# Shaping a minibinder against an archaeal dephospho-CoA kinase

A tryptophan on one of the target's helices offered a broad aromatic face to an approaching protein. It belonged to an archaeal GTP-dependent dephospho-CoA kinase, the target of a 70-residue minibinder. All structures were computed, and the effect of each mutation was inferred from those models, not measured.

Target sequence: MSTASSPSGLDESFPKDDLVLPDDLRDELARPIGRFVSAWALRKHLEGASRVVTVGDVVTITLLQMGMVPDVAVFDYKTQRSEEYASKARISKMDGRLVKVENPPARITKAMWNAVKEAVRAEDTVKVEVSGEEDLAALVAIIYAPEGAQVIYGIPNKGLMVVGVDRDSRALASAAVKRMIR

Starting binder sequence: MTEEEREEQAVAQLAEENPELFKEFLRQYAEKFGIIVFDLDDPTSLVSSQALLVANPKAREKFLAFLAEQ

Predicted starting complex, target first:
Amino acid sequence: MSTASSPSGLDESFPKDDLVLPDDLRDELARPIGRFVSAWALRKHLEGASRVVTVGDVVTITLLQMGMVPDVAVFDYKTQRSEEYASKARISKMDGRLVKVENPPARITKAMWNAVKEAVRAEDTVKVEVSGEEDLAALVAIIYAPEGAQVIYGIPNKGLMVVGVDRDSRALASAAVKRMIR
Amino acid sequence: MTEEEREEQAVAQLAEENPELFKEFLRQYAEKFGIIVFDLDDPTSLVSSQALLVANPKAREKFLAFLAEQ
């Protein structure tokens, strides 16, 4: 297991309490990390990744339908109404160690933080099922995934984002979560 | 870039350039190709559907034929 120091500057006991997204900072903290990916380039972006992480049901299902299994999938089983059963069936059939967490809106609970941190550092395939909202898990994944990992998430009404995990993307994700400390 | 990758890029560009025809293609053919479609008015869902289109050679062929008939 790697013991490399975290470039985030966060100690192993972080967070002490749930992280909360303040209403007055929501727009400022919603700035995307990473690059929008075109449909034809998605597979190319993932070549050579040390670990592939999907956050969101749509992105997870997209990879699965393309014949690619993410190393970590974070999902909540809440998709658009017309395809809910097919979506749940596809994700439920995905192999992987299942971890269930609760994460109410506009926050990152300690449970979700620790589950995503462990999942991206692991060597197996992990499915993180979230009761609540999963979107802020992308920040945790960017902070703790190994260098060279690719984190994929959707931005509603804008597209799919891909983040290559490196010193710079970790710094951006770390800065965002530090503003969620009460 | 391989010849298949050029085809994938070209088909993706055609879908992006013809969004209403691509949506109509999805309405008619997505189920046949196992493409799960979420919200046709959501650009994120459309990018997902485009990725699934370009990953499936038979779906690419059918989409090109569909466009040619318009």
């Amino acid at each position: 297991m790697s013991t490399a120091s975290s470039p985030s500057g966060l100690d192993e006991s972080f967070p002490k309490d749930d992280l909360v997204l303040p209403d007055d900072l929501r727009d400022e903290l919603a700035r995307p990390i990473g690059r929008f990916v075109s449909a034809w380039a998605l597979r190319k972006h993932l070549e050579g990744a040390s670990r592939v992480v999907t956050v969101g049901d749509v992105v997870t299902i997209t990879l699965l339908q393309m014949g690619m299994v993410p190393d970590v999938a974070v999902f909540d089983y809440k998709t658009q109404r017309s395809e809910e059963y097919a979506s749940k069936a596809r994700i439920s059939k995905m192999d992987g160690r299942l971890v269930k967490v609760e994460n109410p809106p506009a926050r990152i609970t300690k449970a979700m933080w620790n589950a995503v941190k462990e999942a991206v550092r692991a060597e197996d395939t992990v499915k993180v099922e979230v009761s609540g909202e999963e979107d802020l898990a992308a920040l945790v994944a960017i902070i703790y995934a190994p260098e060279g990992a690719q984190v994929i998430y959707g931005i509603p009404n804008k597209g799919l984002m891909v983040v290559g995990v490196d010193r710079d993307s970790r710094a951006l994700a770390s800065a965002a979560v530090k503003r969620m400390i009460r | 870039m391989t010849e298949e990758e050029r085809e994938e890029q070209a088909v993706a560009q055609l879908a992006e350039e013809n969004p209403e025809l691509f949506k109509e293609f999805l309405r008619q053919y997505a189920e046949k190709f196992g493409i799960i479609v979420f919200d046709l008015d959501d650009p994120t869902s459309l990018v997902s559907s485009q990725a699934l289109l370009v990953a499936n050679p038979k779906a690419r062929e059918k989409f090109l034929a569909f466009l040619a008939e318009q």

The binder's first helix lay against that tryptophan, target Trp40, and formed salt bridges with target Arg43 and Lys44. A binder loop covered target Val58, Ile61 and Gln80, while the third helix ran from target Asn157 past Leu160 to Thr62 and Met66. Each variant was made from, and compared with, the best binder so far, called the parent sequence.

## The first helix, the loop and the third helix

The first variant was Gln9Arg+Ala12Gly+Phe38His. Binder Gln9 and Ala12 had rested on target Trp40, and binder Phe38 on target Val58, Ile61, Thr79 and Gln80. With these mutations, the binder was predicted to bind more avidly, and the variant became the parent sequence. Arg9 stayed on the tryptophan, Gly12 only grazed it, and His38 touched target Val58. Arginine can stack well on an indole ring, but the sparser contacts did not explain the gain, and no single mutation could be credited.

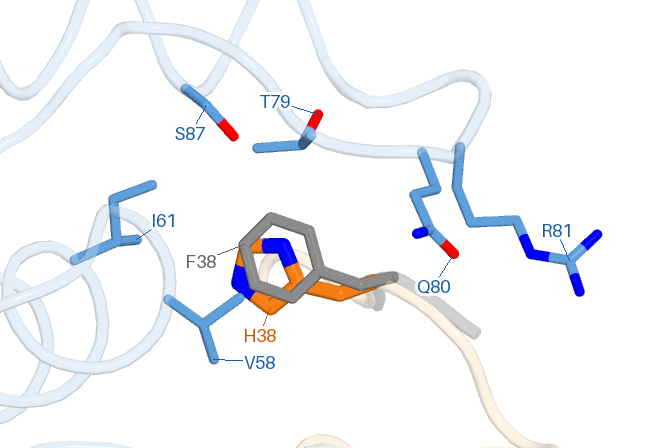
Phe38His beside target Val58, Ile61, Thr79 and Gln80, with the old side chain gray, the new one orange and target residues blue. These views use one predicted model apiece and draw its polar contacts as dashes; the text follows the consensus of the predictions, so the two can differ.

In Arg9Ala+Ile36Val+Ser48Pro, the arginine had contacted target Trp40, the isoleucine had touched target Gln65, Glu83 and Ala86, and the serine had hydrogen-bonded to target Thr62. Relative to the parent sequence, the combination seemed in the model to strongly disfavor complex formation. The binder could not be placed reliably, so its new contacts were unknown. Proline lacks a backbone amide hydrogen and may have disturbed the third helix, although the other mutations could have contributed.

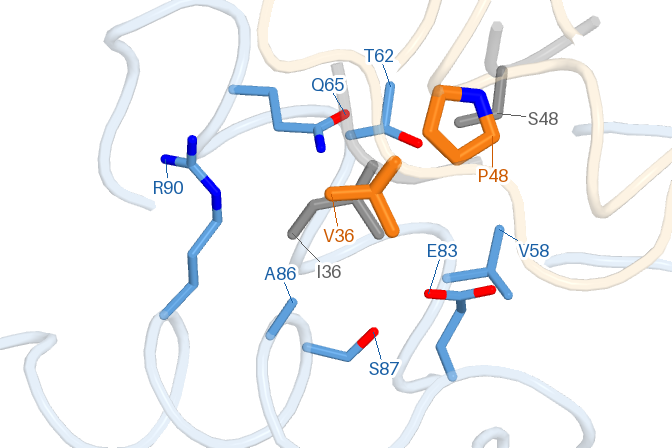
Ile36Val+Ser48Pro with target Thr62, Gln65, Glu83 and Ala86.

Leu52Asn changed a third-helix residue that lay against target Thr62 and Gln65. The predicted result was improved binding, and the mutation was carried forward. Asn52 kept the contact with target Gln65 and hydrogen-bonded to the backbone of target Thr62, while binder Pro43 lost touch with target Lys158. A side chain smaller than leucine may have fitted better here, with the hydrogen bond a possible extra benefit.

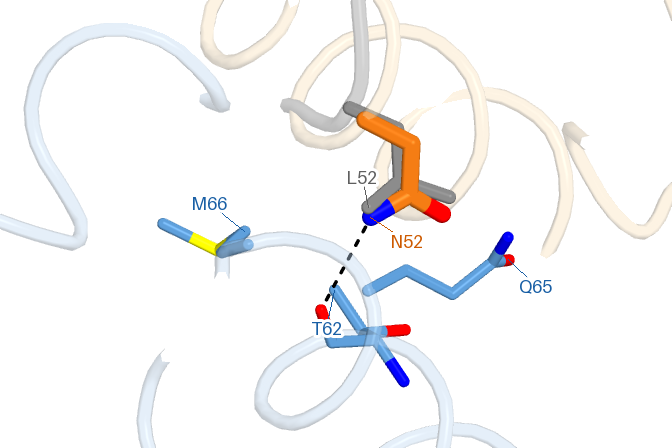
Leu52Asn beside target Thr62, Gln65 and Met66.

## The start of the third helix

His38Phe+Thr44Ala+Val47Ala came next. In the parent sequence, His38 touched target Val58 and Ile61, and Val47 touched target Ala39 and Leu160. Binder Thr44 lay on target Gly159 and Leu160 and hydrogen-bonded to the target backbone at Ile155 and Gly159. With these mutations, the binder was expected to bind less avidly, and they were dropped.

Phe38 kept the histidine's partners, but Ala44 reached only target Gly159 and Ala47 only target Leu160. Despite some new packing elsewhere, hydrogen bonds to target Gln65 and the Thr62 backbone also disappeared. Removing the threonine hydroxyl that had paired with the target backbone was a plausible cause, though not an isolated one.

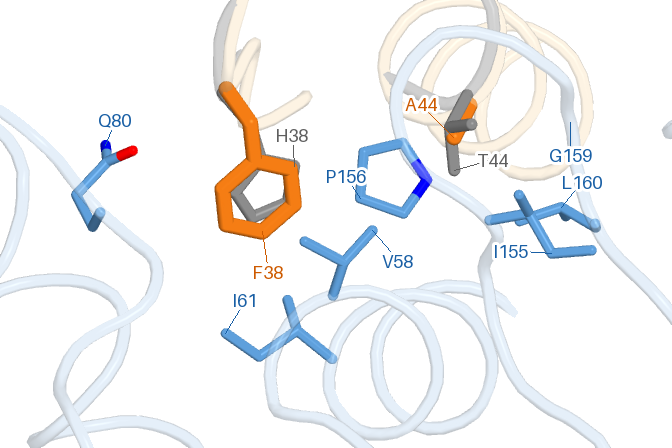
His38Phe+Thr44Ala with target Val58, Ile61, Ile155, Gly159 and Leu160.

Glu5Met+Asp42Gln+Pro43Ser altered two regions. Binder Glu5 had formed a salt bridge with target Lys44 while lying near target Glu47. Binder Asp42 had hydrogen-bonded to the backbone of target Asn157, the residue on which binder Pro43 rested. The combination was predicted to strongly disfavor complex formation and was set aside. No dependable arrangement of the complex emerged, leaving no contacts with which to apportion the loss.

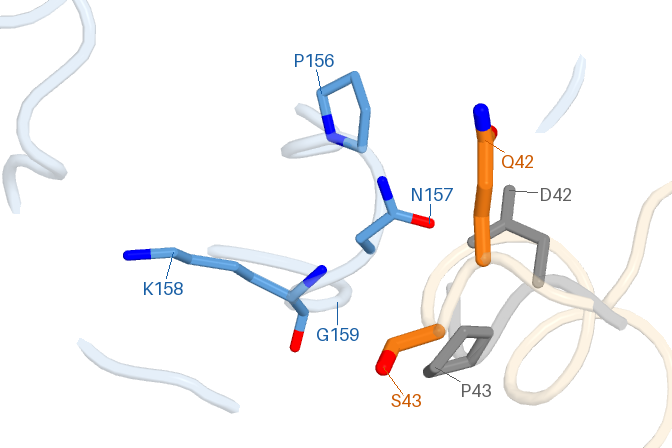
Asp42Gln+Pro43Ser beside target Pro156, Asn157, Lys158 and Gly159.

Pro43Asn changed only the proline resting on target Asn157. Predicted binding was greatly weakened, and the parent sequence stood. Again the binder had no reliable placement, but here one mutation had sufficed. Proline restricts the backbone and often suits the first turn of a helix, so it probably held its neighbors Asp42 and Thr44 in position to bond with the target.

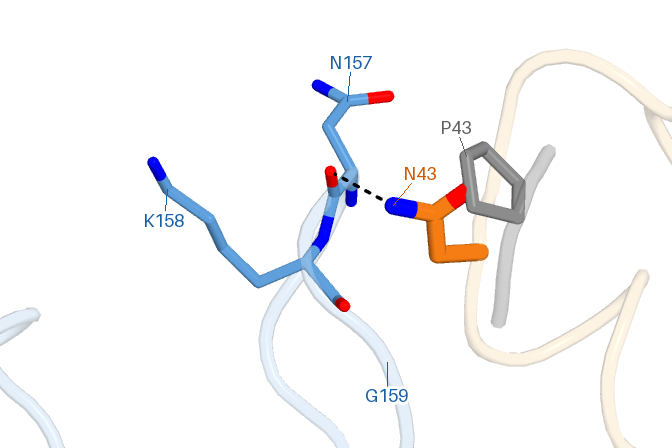
Pro43Asn beside target Asn157, Lys158 and Gly159.

## The helices facing target Thr62 and Trp40

Asn52Val replaced the residue that touched target Gln65 and hydrogen-bonded to the backbone of target Thr62. With valine, the binder was predicted to bind more avidly, and this became the parent sequence. Val52 packed against both residues, and binder His38 gained a contact with target Gln80. The hydrogen bond was evidently dispensable. Since asparagine had surpassed leucine and valine had surpassed asparagine, compact size seemed to matter more than polarity.

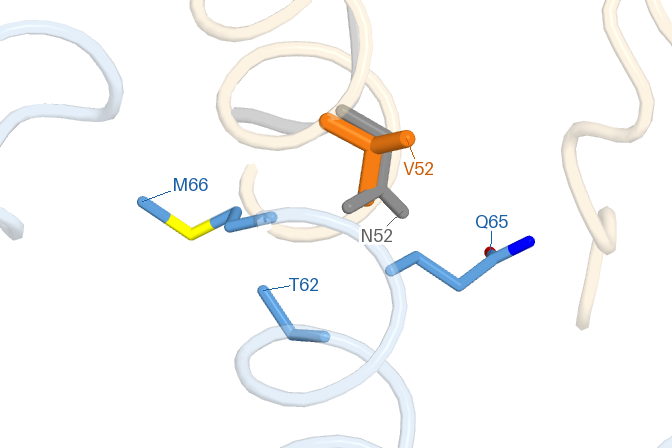
Asn52Val beside target Thr62, Gln65 and Met66.

Glu8Arg+Arg9Glu+Gln13Arg rearranged the charges of the first helix, where Glu8 had paired with target Arg43, and Arg9 and Gln13 had lain on target Trp40. In the model, this seemed to leave complex formation essentially unaffected, and the parent sequence was retained. Arg8 now faced a like charge, and binder Glu16 lost a hydrogen bond to the tryptophan, but Glu9 and Arg13 both still lay on its ring. Covering the ring may have mattered more than the charges around it.

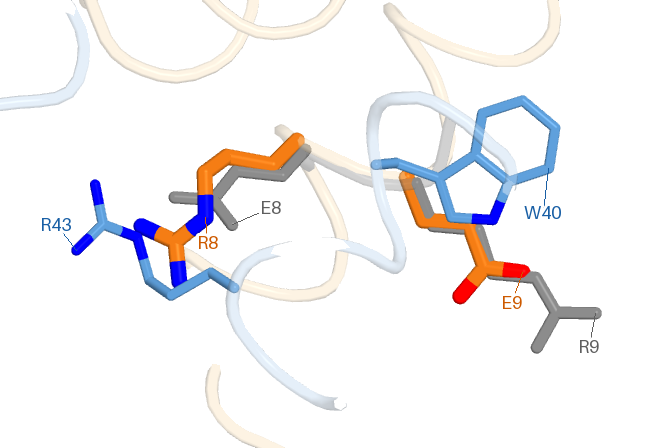
Glu8Arg+Arg9Glu beside target Trp40 and Arg43.

Val47Leu enlarged the side chain that met target Ala39 and Leu160. Predicted binding was about unchanged, and the mutation was not kept. Leucine touched the same residues, suggesting that this nonpolar patch had room for an extra carbon but offered nothing in return.

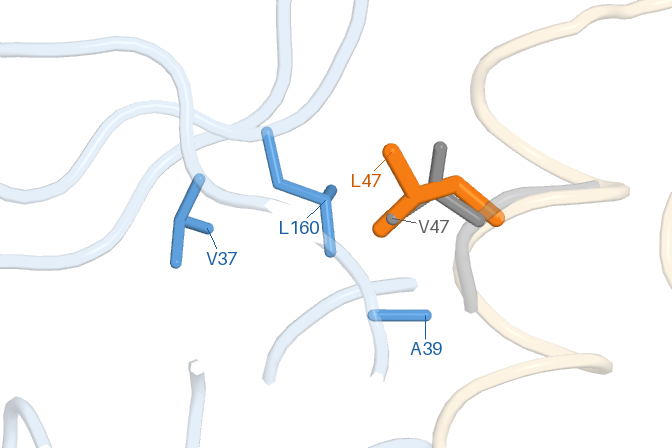
Val47Leu beside target Val37, Ala39 and Leu160.

## The loop and the binder's amino terminus

His38Trp put a larger ring where histidine had contacted target Val58, Ile61 and Gln80. The binder was expected to bind much as before, so histidine remained. Trp38 touched target Val58, Ile61, Thr79 and Glu83, while binder Ile36 lost its contacts with target Ile61 and Ala86. Gains at one loop position may have been offset at the other.

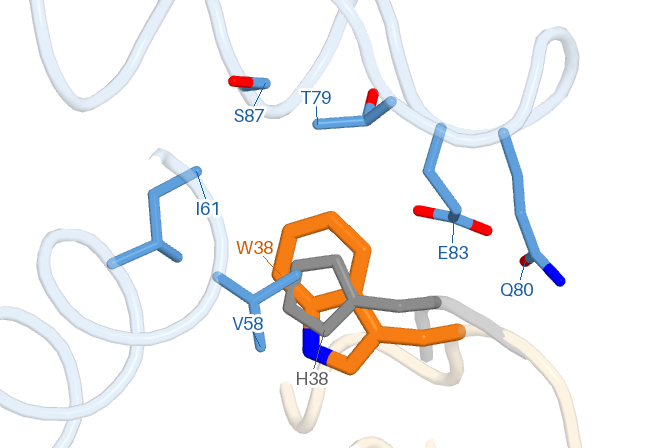
His38Trp among target Val58, Ile61, Thr79, Gln80 and Glu83.

Glu5Gln neutralized a glutamate that, in this parent sequence, lay near target Glu47 without a salt bridge. The mutation seemed to leave computed complex formation about the same and was not adopted. Gln5 scarcely reached target Glu47, and the binder lost the Glu16 hydrogen bond to target Trp40 and the His38 contact with target Gln80. Any repulsion relieved was probably small or balanced by those losses.

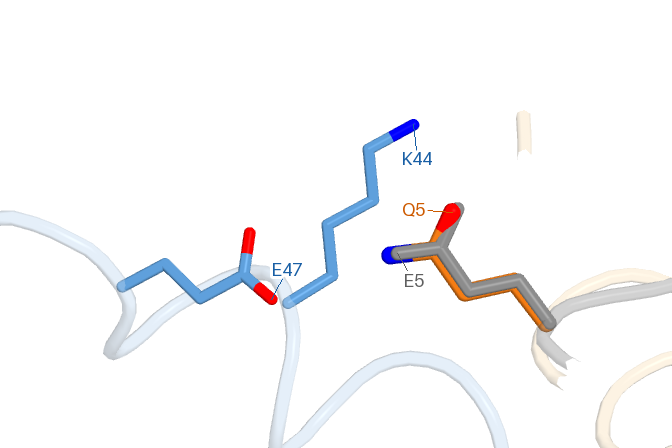
Glu5Gln beside target Lys44 and Glu47.

Glu5Tyr+Ile36Val+Ala51Gly changed the same glutamate, the isoleucine lying on target Ile61, Gln65, Glu83 and Ala86, and the alanine touching target Ala39. Predicted binding fell sharply, and the variant was discarded. Tyr5 met target Lys44. Val36 kept the backbone hydrogen bond to target Gln65 but exchanged target Glu83 and Ala86 for Arg90, and Gly51 made only glancing contact. Thinner packing and a helix loosened by glycine were both plausible causes, and this variant could not separate them.

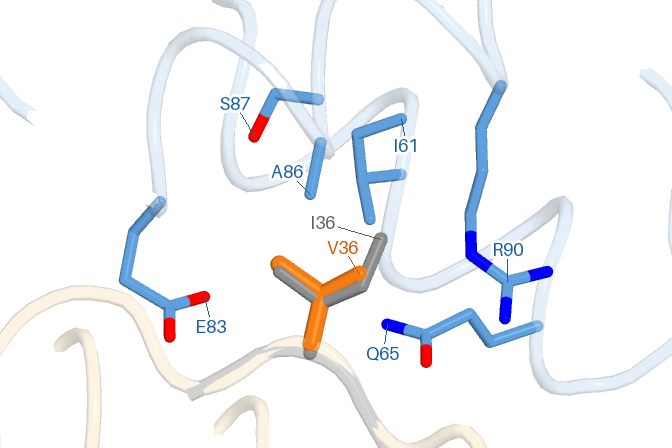
Ile36Val among target Ile61, Gln65, Glu83, Ala86 and Arg90.

## The contact face of the third helix

Ala51Phe placed an aromatic ring where a methyl group had touched target Ala39. With it, the binder was predicted to bind less avidly, and alanine was retained. Phe51 reached target Val37, Ser38, Ala39, Leu42, Thr62, Met66 and Leu160, yet binder Gln13 and Glu16 both lost hold of target Trp40. The ring may have acted as a wedge, gaining local contacts at the expense of the first helix.

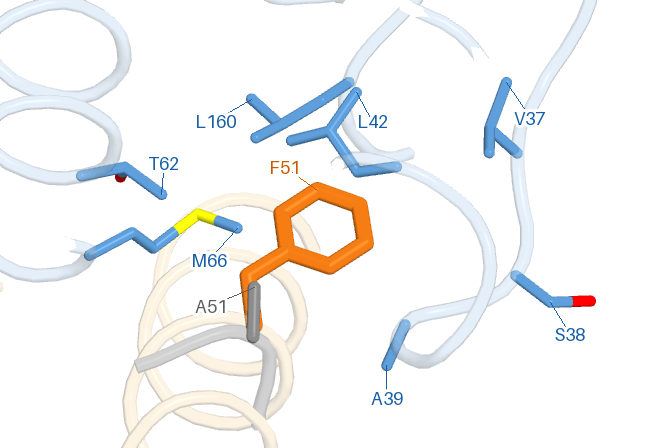
Ala51Phe among target Val37, Ala39, Leu42, Thr62, Met66 and Leu160.

In Gln13Lys+Asp39Tyr+Thr44Leu, the glutamine had rested on target Trp40, the aspartate had touched target Gln80, and the threonine had bonded to the target backbone at Ile155 and Gly159. The combination seemed in the model to strongly disfavor complex formation and was rejected. Lys13 found no lasting partner, and Tyr39 touched target Gln80 and Glu83. Leu44 contacted target Val58, Gly154, Pro156, Gly159 and Leu160 but lacked the hydrogen bonds. As with Thr44Ala, the missing hydroxyl was a likely contributor, although accompanying mutations again prevented a firm assignment.

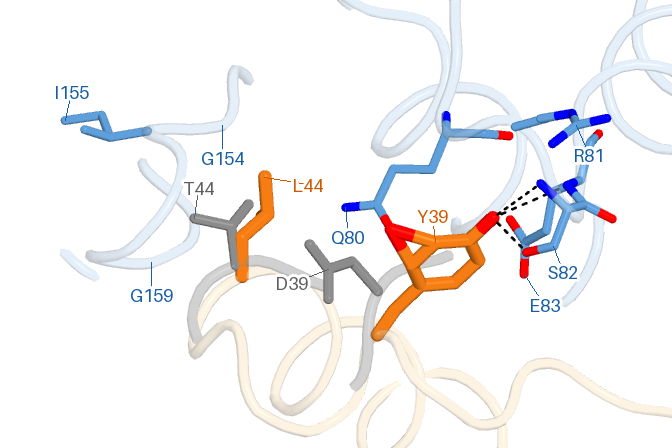
Asp39Tyr+Thr44Leu with target Gln80, Glu83, Gly154, Ile155 and Gly159.

Ser48Ala removed the hydroxyl that hydrogen-bonded to target Thr62. Predicted binding was essentially unchanged, and the parent sequence stayed in place. Ala48 still packed against the threonine, so a small side chain appeared sufficient. The lost hydrogen bond was therefore an unlikely explanation for the earlier decline of the variant containing Ser48Pro.

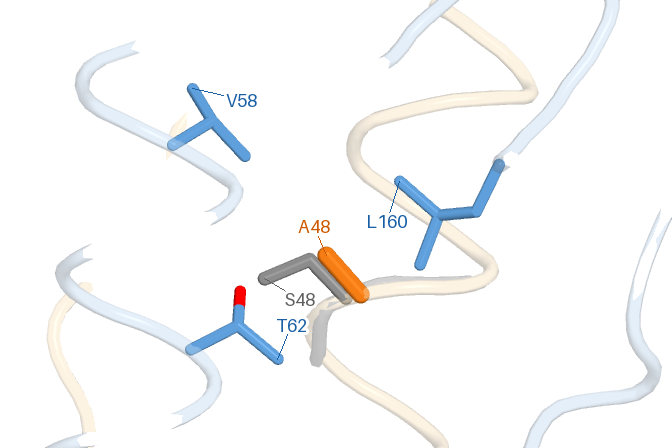
Ser48Ala beside target Val58, Thr62 and Leu160.

## The interface as a whole

The best design carried Gln9Arg+Ala12Gly+Phe38His+Leu52Val. It was predicted to bind far better than the starting binder, and its interface was modelled with confidence.

Final binder sequence: MTEEEREERAVGQLAEENPELFKEFLRQYAEKFGIIVHDLDDPTSLVSSQAVLVANPKAREKFLAFLAEQ

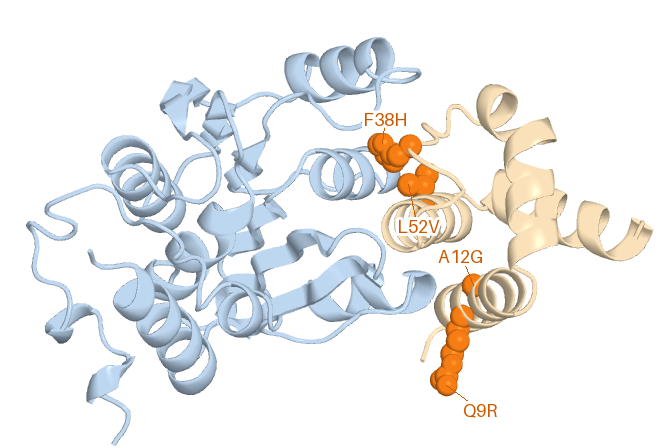
The final complex, with the target pale blue, the binder pale orange and side chains that differ from the start shown as orange spheres.

The predictions favored an interface carried by the binder's third helix and the loop before it. Single mutations gave the clearest preferences: proline at 43 against target Asn157, alanine over phenylalanine at 51 against target Ala39, and a compact valine at 52 against target Thr62 and Gln65. Combined mutations suggested, less firmly, keeping Thr44 to bond with the target backbone and Ile36 to pack the loop.

Elsewhere in the binder, the models accepted histidine or tryptophan at 38, valine or leucine at 47, serine or alanine at 48, and rearranged charges on the long side chains around target Trp40. They argued against replacing Pro43 or adding bulk at 51 and, more tentatively, against a nonpolar residue at 44, proline at 48 or glycine at 51.